# Editing a helical minibinder against UPF0102 protein CL940_12455

The site on the bacterial UPF0102 protein CL940_12455 posed a mixed chemical problem. Leucines, a phenylalanine and tryptophans lay among arginines and lysines, so a binder had to cover nonpolar surface while accommodating the positive charges beside it. The starting design was a helical minibinder of 75 residues. All structures and binding effects here were computed rather than measured, and may be mistaken.

Target sequence: MPDGRPRGGHSRARTVPDPSQELSSPGLVSFARQKLGRIGERKARRYLCRRGLRVLEQNWRCAGGELDLLAREGDTLVVVEVRTSRAGFAGGPSYTIGPEKRWRIERLTRRWLLRSTWRPSAVRFDVISVERSAWWRWRIRWLQSAFETREG

Starting binder sequence: MTTEQRIRRVLAKFRRALERLLRSPDASRAALFRIGRRASRELERVARGSPLKEAAIDVHAYYFVEAMDEYRRMQ

Here is the predicted structure of the unmutated complex.
Amino acid sequence: MPDGRPRGGHSRARTVPDPSQELSSPGLVSFARQKLGRIGERKARRYLCRRGLRVLEQNWRCAGGELDLLAREGDTLVVVEVRTSRAGFAGGPSYTIGPEKRWRIERLTRRWLLRSTWRPSAVRFDVISVERSAWWRWRIRWLQSAFETREG
Amino acid sequence: MTTEQRIRRVLAKFRRALERLLRSPDASRAALFRIGRRASRELERVARGSPLKEAAIDVHAYYFVEAMDEYRRMQ
């Protein structure tokens, strides 16, 4: 039976780099951005749950990469790419997923399905944009069916 | 003093103010926002035109979210 469980994507750092560290240092800024991204993903997960979807995986990883969120809506597998950004940057968050990213998401989805006993009747690819409109305010936008698979 | 040094001072002062507030009996959601807003304004001033501005904003946002999460756990 395929193992659909997440592989270590939820580890959390318990310490914060010294605030006296230089901003050009990759440690502090990278740490802060990683934490903000994970917060955005948790908000996207909760958003889907409030809308009645059952989240199956968060940060599912395998040798070929990772999928941000996998959820079930009825008999449909919903594969969700989560984008975290600040408001007003280049016209706001982009819902567009380029061809290379689409191929990777599709491939990883097939790998997950091979490892699962569930055979959904449909697969849908969505984008959730988690936008910071201020340093404390979060806005979530959900674009369903952001792209189609070649097989429907 | 370089622009980066000015930004670091603002961020360090901000984090210390958050830590002091959380240890204080005066901790409140409103006080956290006042400290966050003050630091945001100071950061905008010292980082104007700097390539480090985006990084500084991200660190500020992270510090604020961490402090708000801690405050919620204390309730």

Each variant was compared with the parent sequence, meaning the best design at that point. Edits were carried forward only where stated.

## Variant 1: p.Asp58Leu and p.His60Leu

The p.Asp58Leu and p.His60Leu edits, both in helix 3, were predicted to boost affinity for the target. Binder Asp58 had formed salt bridges with target Arg33, Arg86 and Arg132, whereas Leu58 lay against target Ala32, Leu36 and Arg132. At binder position 60, nonpolar leucine replaced the more polar histidine against target Trp135. The binder also shifted on the target, and this comparison could not apportion the gain. Both edits entered the parent sequence.

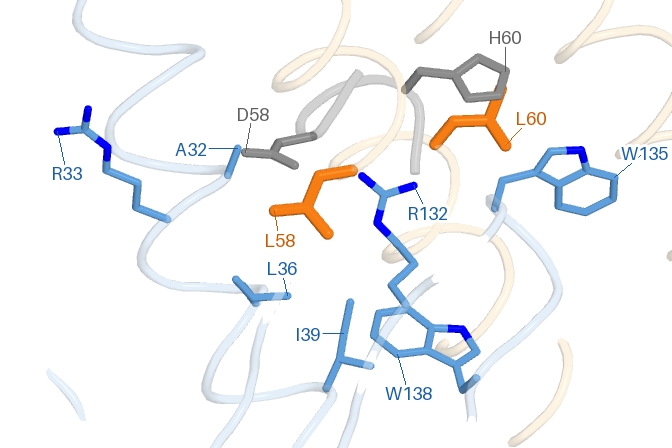
Binder edits p.Asp58Leu and p.His60Leu near target Leu36, Arg132 and Trp135, with old side chains gray, new ones orange and target residues blue. The close-ups each come from a single predicted structure, whose polar contacts are dashed; the description keeps to bonds found in a majority of the models.

## Variant 2: p.Glu66Asp

The bottom line on p.Glu66Asp was essentially unchanged predicted binding. Both acids formed a salt bridge from helix 3 to target Arg42, suggesting that this charge pair could tolerate a side chain shorter by one methylene.

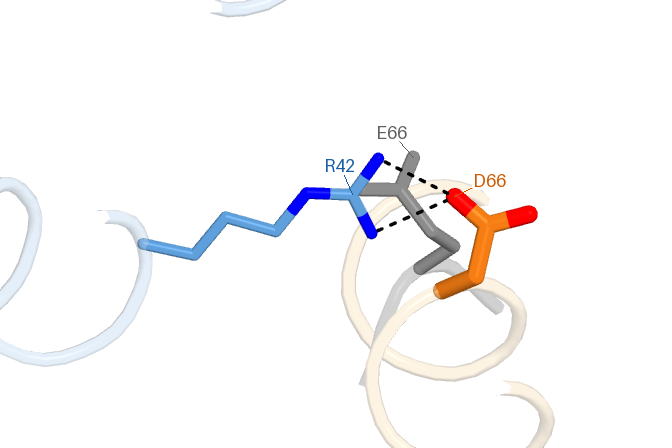
Binder edit p.Glu66Asp beside target Arg42.

## Variant 3: p.Val59Met

The p.Val59Met variant was expected to bind about as tightly as the parent sequence. Methionine rested against target Phe31 and Ala32, as valine had, while binder Tyr62 lost contact with that phenylalanine. The longer, more flexible nonpolar chain apparently fitted without offering an advantage.

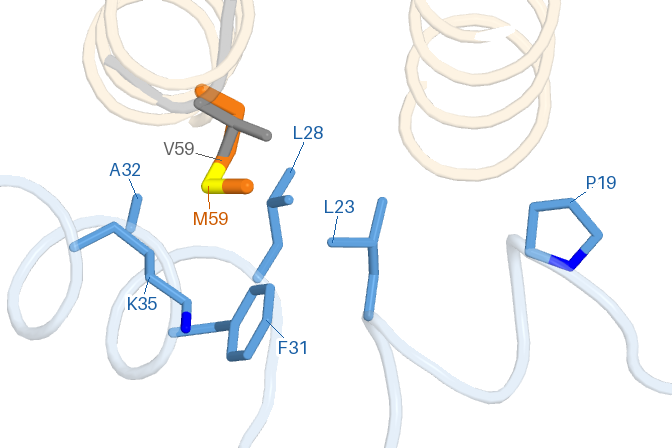
Binder edit p.Val59Met near target Leu28, Phe31 and Ala32.

## Variant 4: p.Leu58Phe and p.Tyr62Thr

Versus the parent sequence, the variant with p.Leu58Phe and p.Tyr62Thr was predicted to be a far weaker binder. Binder Phe58 kept the leucine's contacts and also reached target Trp138. Binder Thr62 still met target Lys35 and Ile39 but lacked the tyrosine's contact with target Phe31, and binder Glu66 switched its salt bridge from target Arg42 to Lys35. Crowding at position 58, loss of the ring at 62, or both could have been responsible.

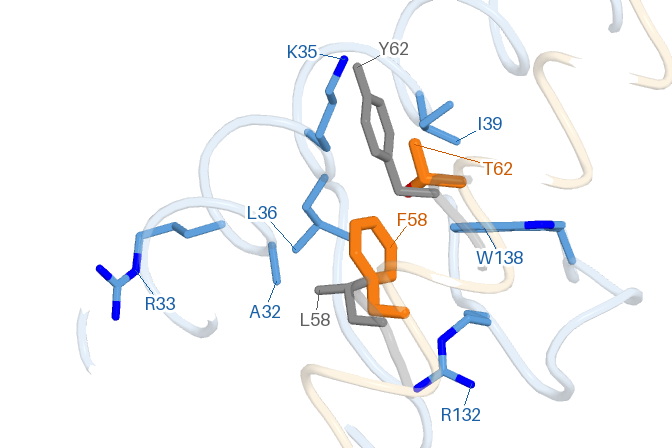
Binder edits p.Leu58Phe and p.Tyr62Thr among target Lys35, Leu36, Ile39 and Trp138.

## Variant 5: p.Arg8Lys and p.Ala12Gly

With p.Arg8Lys and p.Ala12Gly in helix 1, the modelled grip on the target was neither appreciably tighter nor looser. Like arginine, binder Lys8 lay against target Leu23 and hydrogen-bonded to its backbone, so either long donor seemed adequate. Binder position 12 had no persistent target contact before or after.

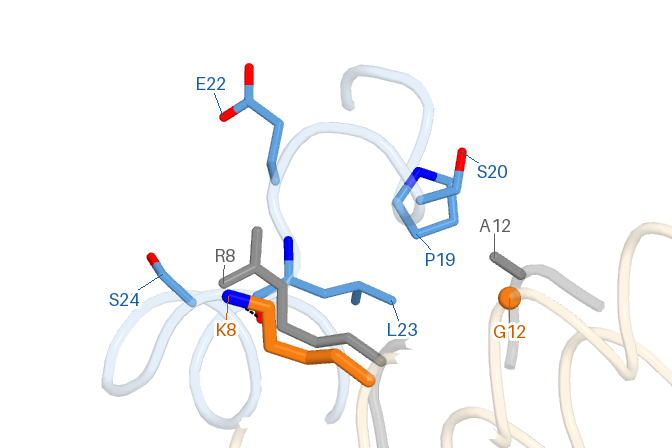
Binder edits p.Arg8Lys and p.Ala12Gly with target Pro19, Glu22 and Leu23.

## Variant 6: p.Ala61Glu

The p.Ala61Glu edit was predicted to compromise affinity. Binder Ala61, in helix 3, had sat against target Trp135. Glutamate kept that contact and added a salt bridge to target Arg132 and a hydrogen bond to the backbone of target Trp136, but binder Ser40 lost its hydrogen bond to target Trp135. Accommodating a larger, charged group and stripping away its water may have cost more than the new bonds returned.

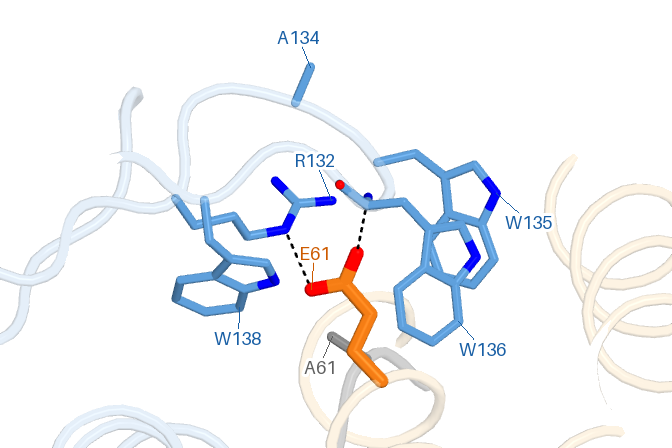
Binder edit p.Ala61Glu near target Arg132, Trp135 and Trp136.

## Variant 7: p.Glu4Asp and p.Phe33Met

For p.Glu4Asp with p.Phe33Met, the computed verdict was binding largely unaffected. Binder Glu4 had hydrogen-bonded to the backbone of target Ser24, whereas the shorter aspartate only grazed that region. In helix 2, binder Met33 preserved the phenylalanine's contact with target Trp136 and also reached Trp135. Either both edits were mild or their effects cancelled.

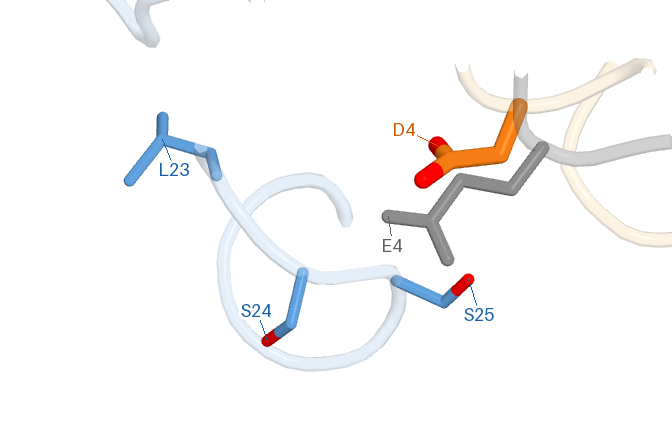
Binder edit p.Glu4Asp beside target Leu23, Ser24 and Ser25.

## Variant 8: p.Ala55Phe and p.Tyr63Lys

The variant carrying p.Ala55Phe and p.Tyr63Lys was expected to bind much more weakly than the parent sequence. Binder Ala55 had touched target Leu28 and Val29, and phenylalanine extended this to Ala32 and Arg33. Binder Lys63 settled against target Pro19, which tyrosine had only brushed, while binder Glu66 lost its salt bridge to target Arg42. Excess bulk or a charge beside nonpolar surface might have explained the decline.

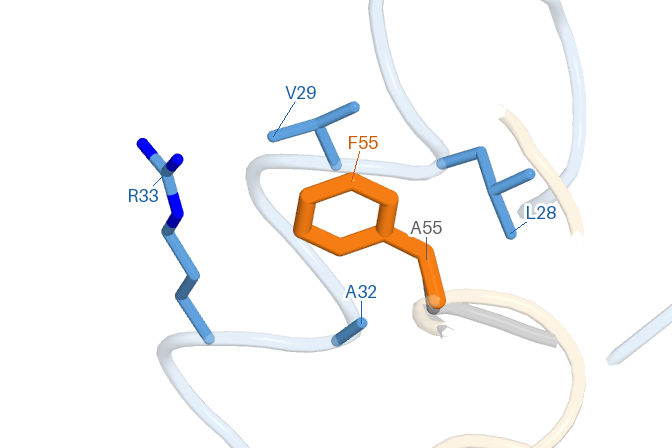
Binder edit p.Ala55Phe with target Leu28, Val29, Ala32 and Arg33.

## Variant 9: p.Gly36Gln and p.Ser40Asp

Against the parent sequence, the variant with p.Gly36Gln and p.Ser40Asp in helix 2 was modelled as much the weaker binder. Binder Gly36 had skimmed target Trp135, and Ser40 had hydrogen-bonded to it. Aspartate retained such a bond, and both new side chains reached target Trp136. However, binder Phe33 lost target Trp136, and binder Leu60 moved from target Trp135 to Trp136. The larger polar groups may have disrupted nonpolar packing around these rings.

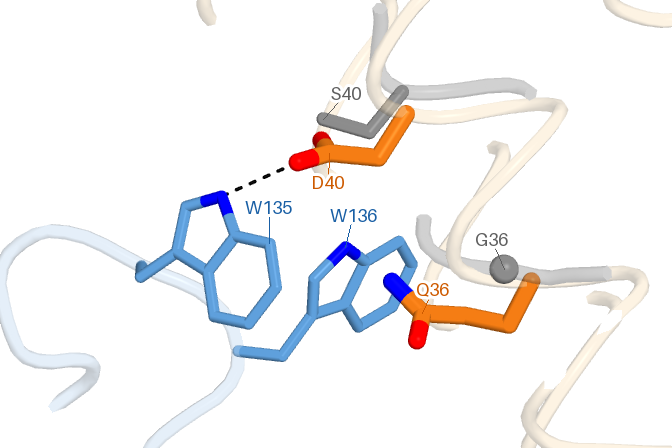
Binder edits p.Ser40Asp and p.Gly36Gln beside target Trp135 and Trp136.

## Variant 10: p.Glu4Asp and p.Ala55Lys

With p.Glu4Asp and p.Ala55Lys, the predicted grip was far looser than before. Binder Asp4 lost the hydrogen bond to target Ser24, and binder Lys55 made only glancing contacts where alanine had nestled against target Leu28 and Val29. The binder shifted, and its Arg8 let go of target Leu23. Because p.Glu4Asp had been tolerated in another pairing, lysine at a nonpolar patch was the likelier cause, though it was not tested alone.

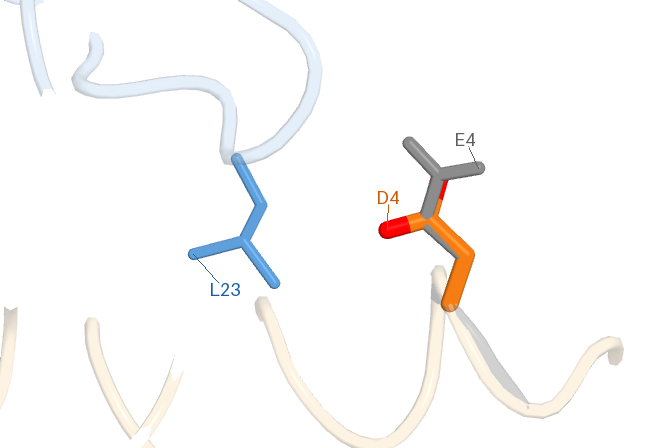
Binder edit p.Glu4Asp near target Leu23, with the old binder superimposed on the new pose.

## Variant 11: p.Leu58Asp

The p.Leu58Asp edit was computed to raise affinity. The restored aspartate kept contact with target Leu36, gave up Ala32, and formed salt bridges with target Arg86 and Arg132, while binder Glu54 lost its own bridge to Arg86. A carboxylate apparently suited these arginines better than leucine did. This variant became the parent sequence, retaining only p.His60Leu from the earlier pair.

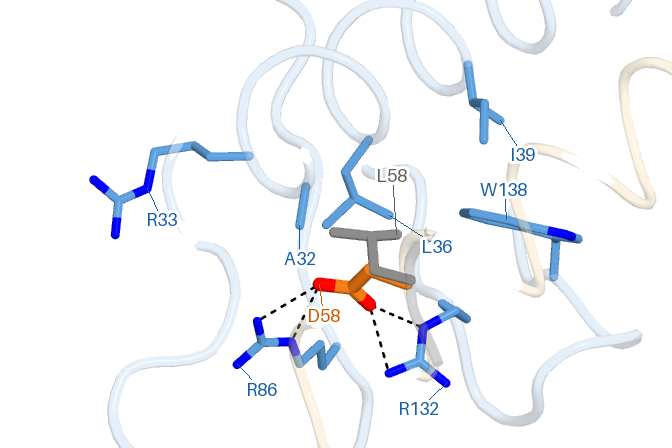
Binder edit p.Leu58Asp among target Leu36, Arg86 and Arg132.

## Variant 12: p.Asp69Glu

The bottom line on p.Asp69Glu was poorer predicted binding. Binder Asp69, late in helix 3, had paired with target Arg42 and Arg46, but glutamate held only Arg46. The binder moved, and its Glu54 lost contact with target Arg86 and Arg132. Since charge was conserved, the shorter acid probably offered better geometry.

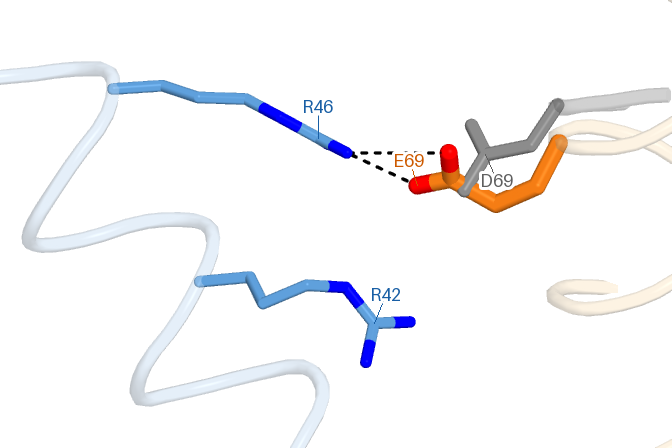
Binder edit p.Asp69Glu beside target Arg42 and Arg46.

## Variant 13: p.Ser40Ala and p.Val65Glu

The variant with p.Ser40Ala and p.Val65Glu was expected to bind roughly as tightly as the parent sequence. Binder Ala40 stayed against target Trp135 without the serine's hydrogen bond. Binder Glu65 kept the valine's contacts with target Ile39 and Trp138, adding a hydrogen bond to the latter and a salt bridge to target Lys43. These changes may have been minor or may have offset each other.

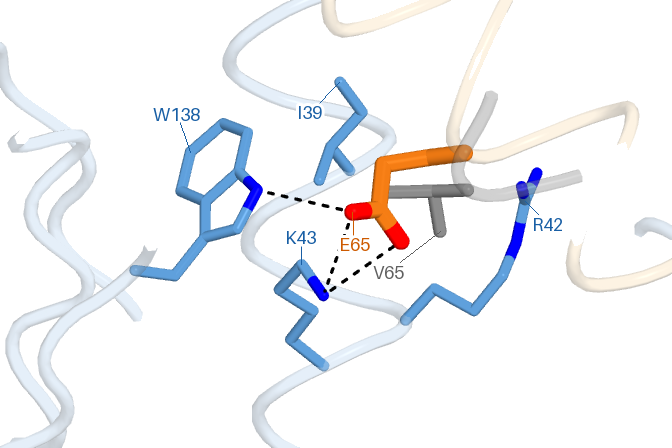
Binder edit p.Val65Glu near target Ile39, Lys43 and Trp138.

## Variant 14: p.Arg16Ala

Versus the parent sequence, p.Arg16Ala gave a comparably good binder in the prediction. Neither side chain at this helix 1 position engaged the target consistently, which probably explained why removing the charge mattered little.

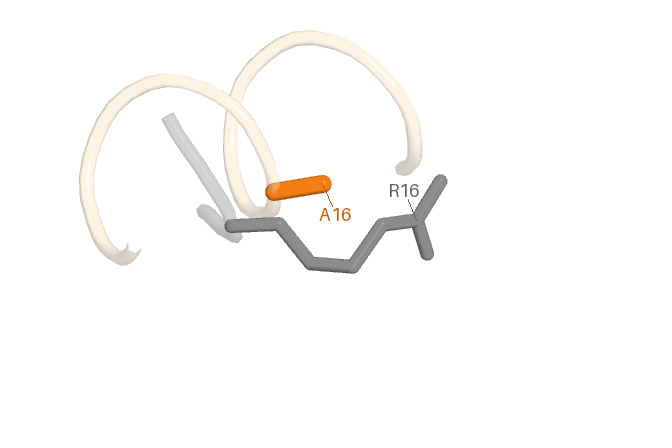
Binder edit p.Arg16Ala, with no target residue near enough to draw.

## Variant 15: p.Ala55Ile

The p.Ala55Ile variant's computed grip was about as firm as before. Binder Ile55 touched target Leu28 as well as Val29, the alanine's partner in this parent sequence, but binder Leu52 lost its contact with Leu28. One nonpolar contact may simply have replaced another, and new contacts from binder Tyr62 and Tyr63 to target Phe31 brought no evident benefit.

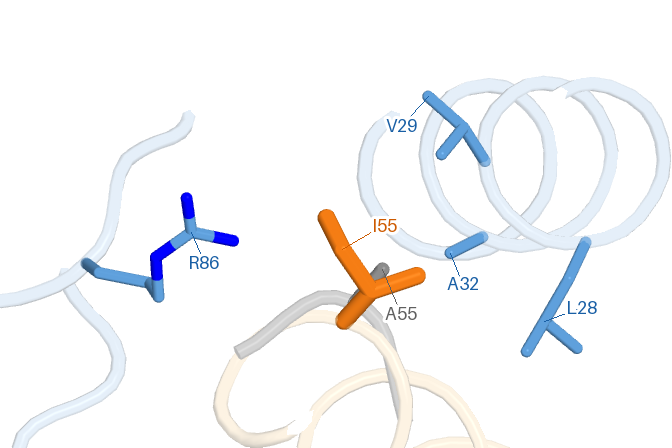
Binder edit p.Ala55Ile beside target Leu28 and Val29.

## Variant 16: p.Glu54Ile and p.Val59Arg

Together, p.Glu54Ile and p.Val59Arg were predicted to compromise affinity severely. Binder Ile54 still touched target Arg86 but could not keep the glutamate's salt bridge to target Arg132. Binder Arg59 lay against target Leu28 and Phe31, whereas valine had met Phe31 and Ala32. Removing an acid near arginines and placing a cation on nonpolar surface were both plausible penalties.

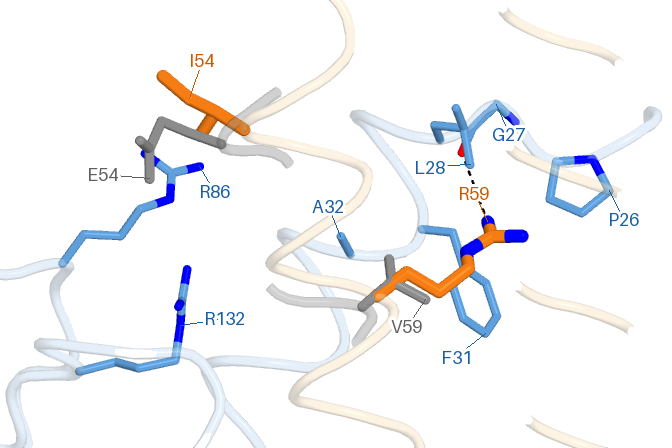
Binder edits p.Val59Arg and p.Glu54Ile with target Leu28, Phe31, Arg86 and Arg132.

## Variant 17: p.Val65Glu

For p.Val65Glu alone, the prediction came down to binding about unchanged. Binder Glu65 touched target Ile39, as valine had, and again bridged to target Lys43 and hydrogen-bonded to Trp138. Those bonds may only have repaid the cost of desolvating the acid. The result also suggested that p.Ser40Ala had cost little in variant 13.

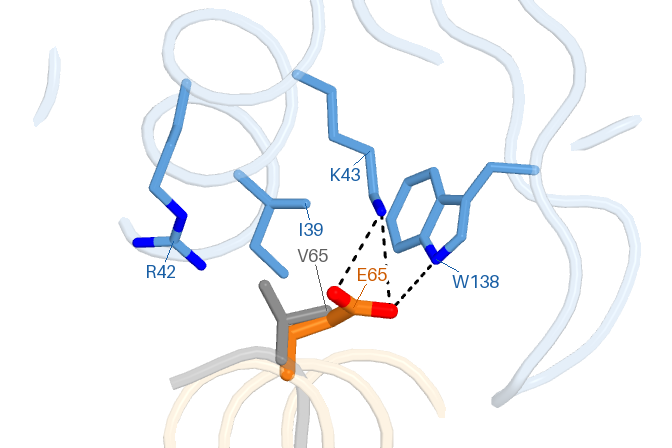
Binder edit p.Val65Glu among target Ile39, Arg42, Lys43 and Trp138.

## Variant 18: p.Leu52Phe and p.Leu60Arg

The variant with p.Leu52Phe and p.Leu60Arg was expected to bind more weakly than the parent sequence. Binder Phe52 added target Val29 to the leucine's contact with Leu28. Binder Arg60 remained against target Trp135, but binder Arg37 and Ser40 both lost hold of that ring. The new charge may have disturbed the tryptophan's surroundings, although the edits were not separated.

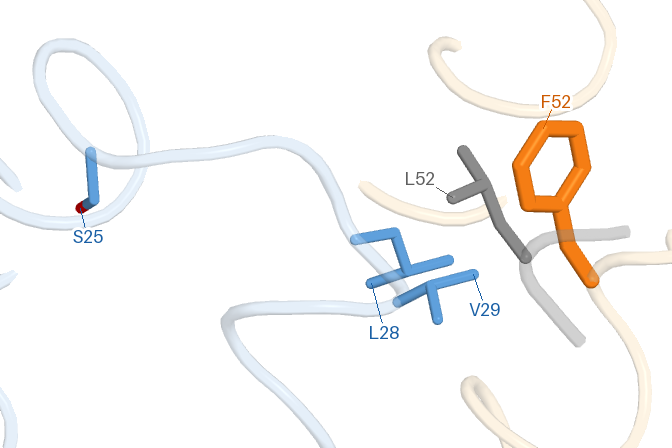
Binder edit p.Leu52Phe near target Ser25, Leu28 and Val29.

## Variant 19: p.Leu60Ile

Compared with the parent sequence, the p.Leu60Ile variant was modelled as a similarly good binder. Isoleucine preserved the leucine's contact with target Trp135, suggesting that aliphatic character mattered more here than where the side chain branched.

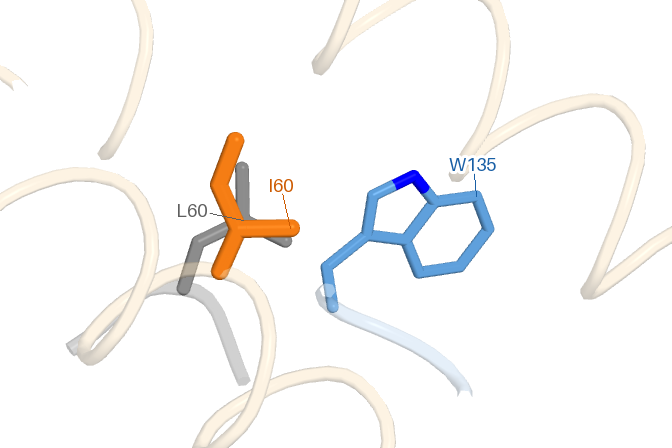
Binder edit p.Leu60Ile beside target Trp135.

## The final design and what the predictions favored

The best design overall was variant 11: MTTEQRIRRVLAKFRRALERLLRSPDASRAALFRIGRRASRELERVARGSPLKEAAIDVLAYYFVEAMDEYRRMQ

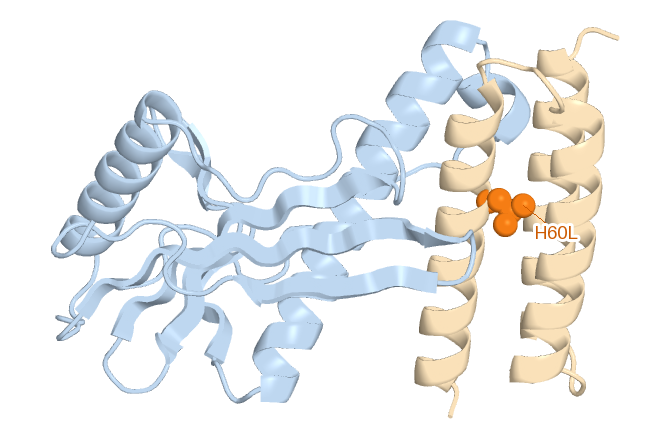
The whole final complex, with the target pale blue, the binder pale orange and the side chain that differs from the start, binder Leu60, as orange spheres.

This design differed from the start only by p.His60Leu, yet was predicted to bind far better. Histidine and leucine both touched target Trp135, so the gain probably came from a better nonpolar match to the indole ring.

The predictions favored an interface carried by binder helix 3, with leucine or isoleucine at position 60 and a small alanine at 61 against target Trp135. They favored aspartate at binder position 58, facing target Arg86 and Arg132, and at 69, facing target Arg42 and Arg46. Nonpolar residues suited binder positions 55 (alanine or isoleucine) and 59 (valine or methionine), either acid served at 66, and a small residue suited 40 in helix 2. Binder Glu54 and Tyr62 seemed worth keeping, though each was changed only in a pair.

The predictions argued against glutamate at binder position 61 or 69. With less certainty, because the edits were paired, they also disfavored positive charge at 55, 59, 60 or 63, phenylalanine at 55 or 58, and larger polar groups at 36 and 40. Overall, they favored compact nonpolar side chains on the target's hydrophobic surface and acids of suitable length at its arginines, while extra contacts alone promised no gain.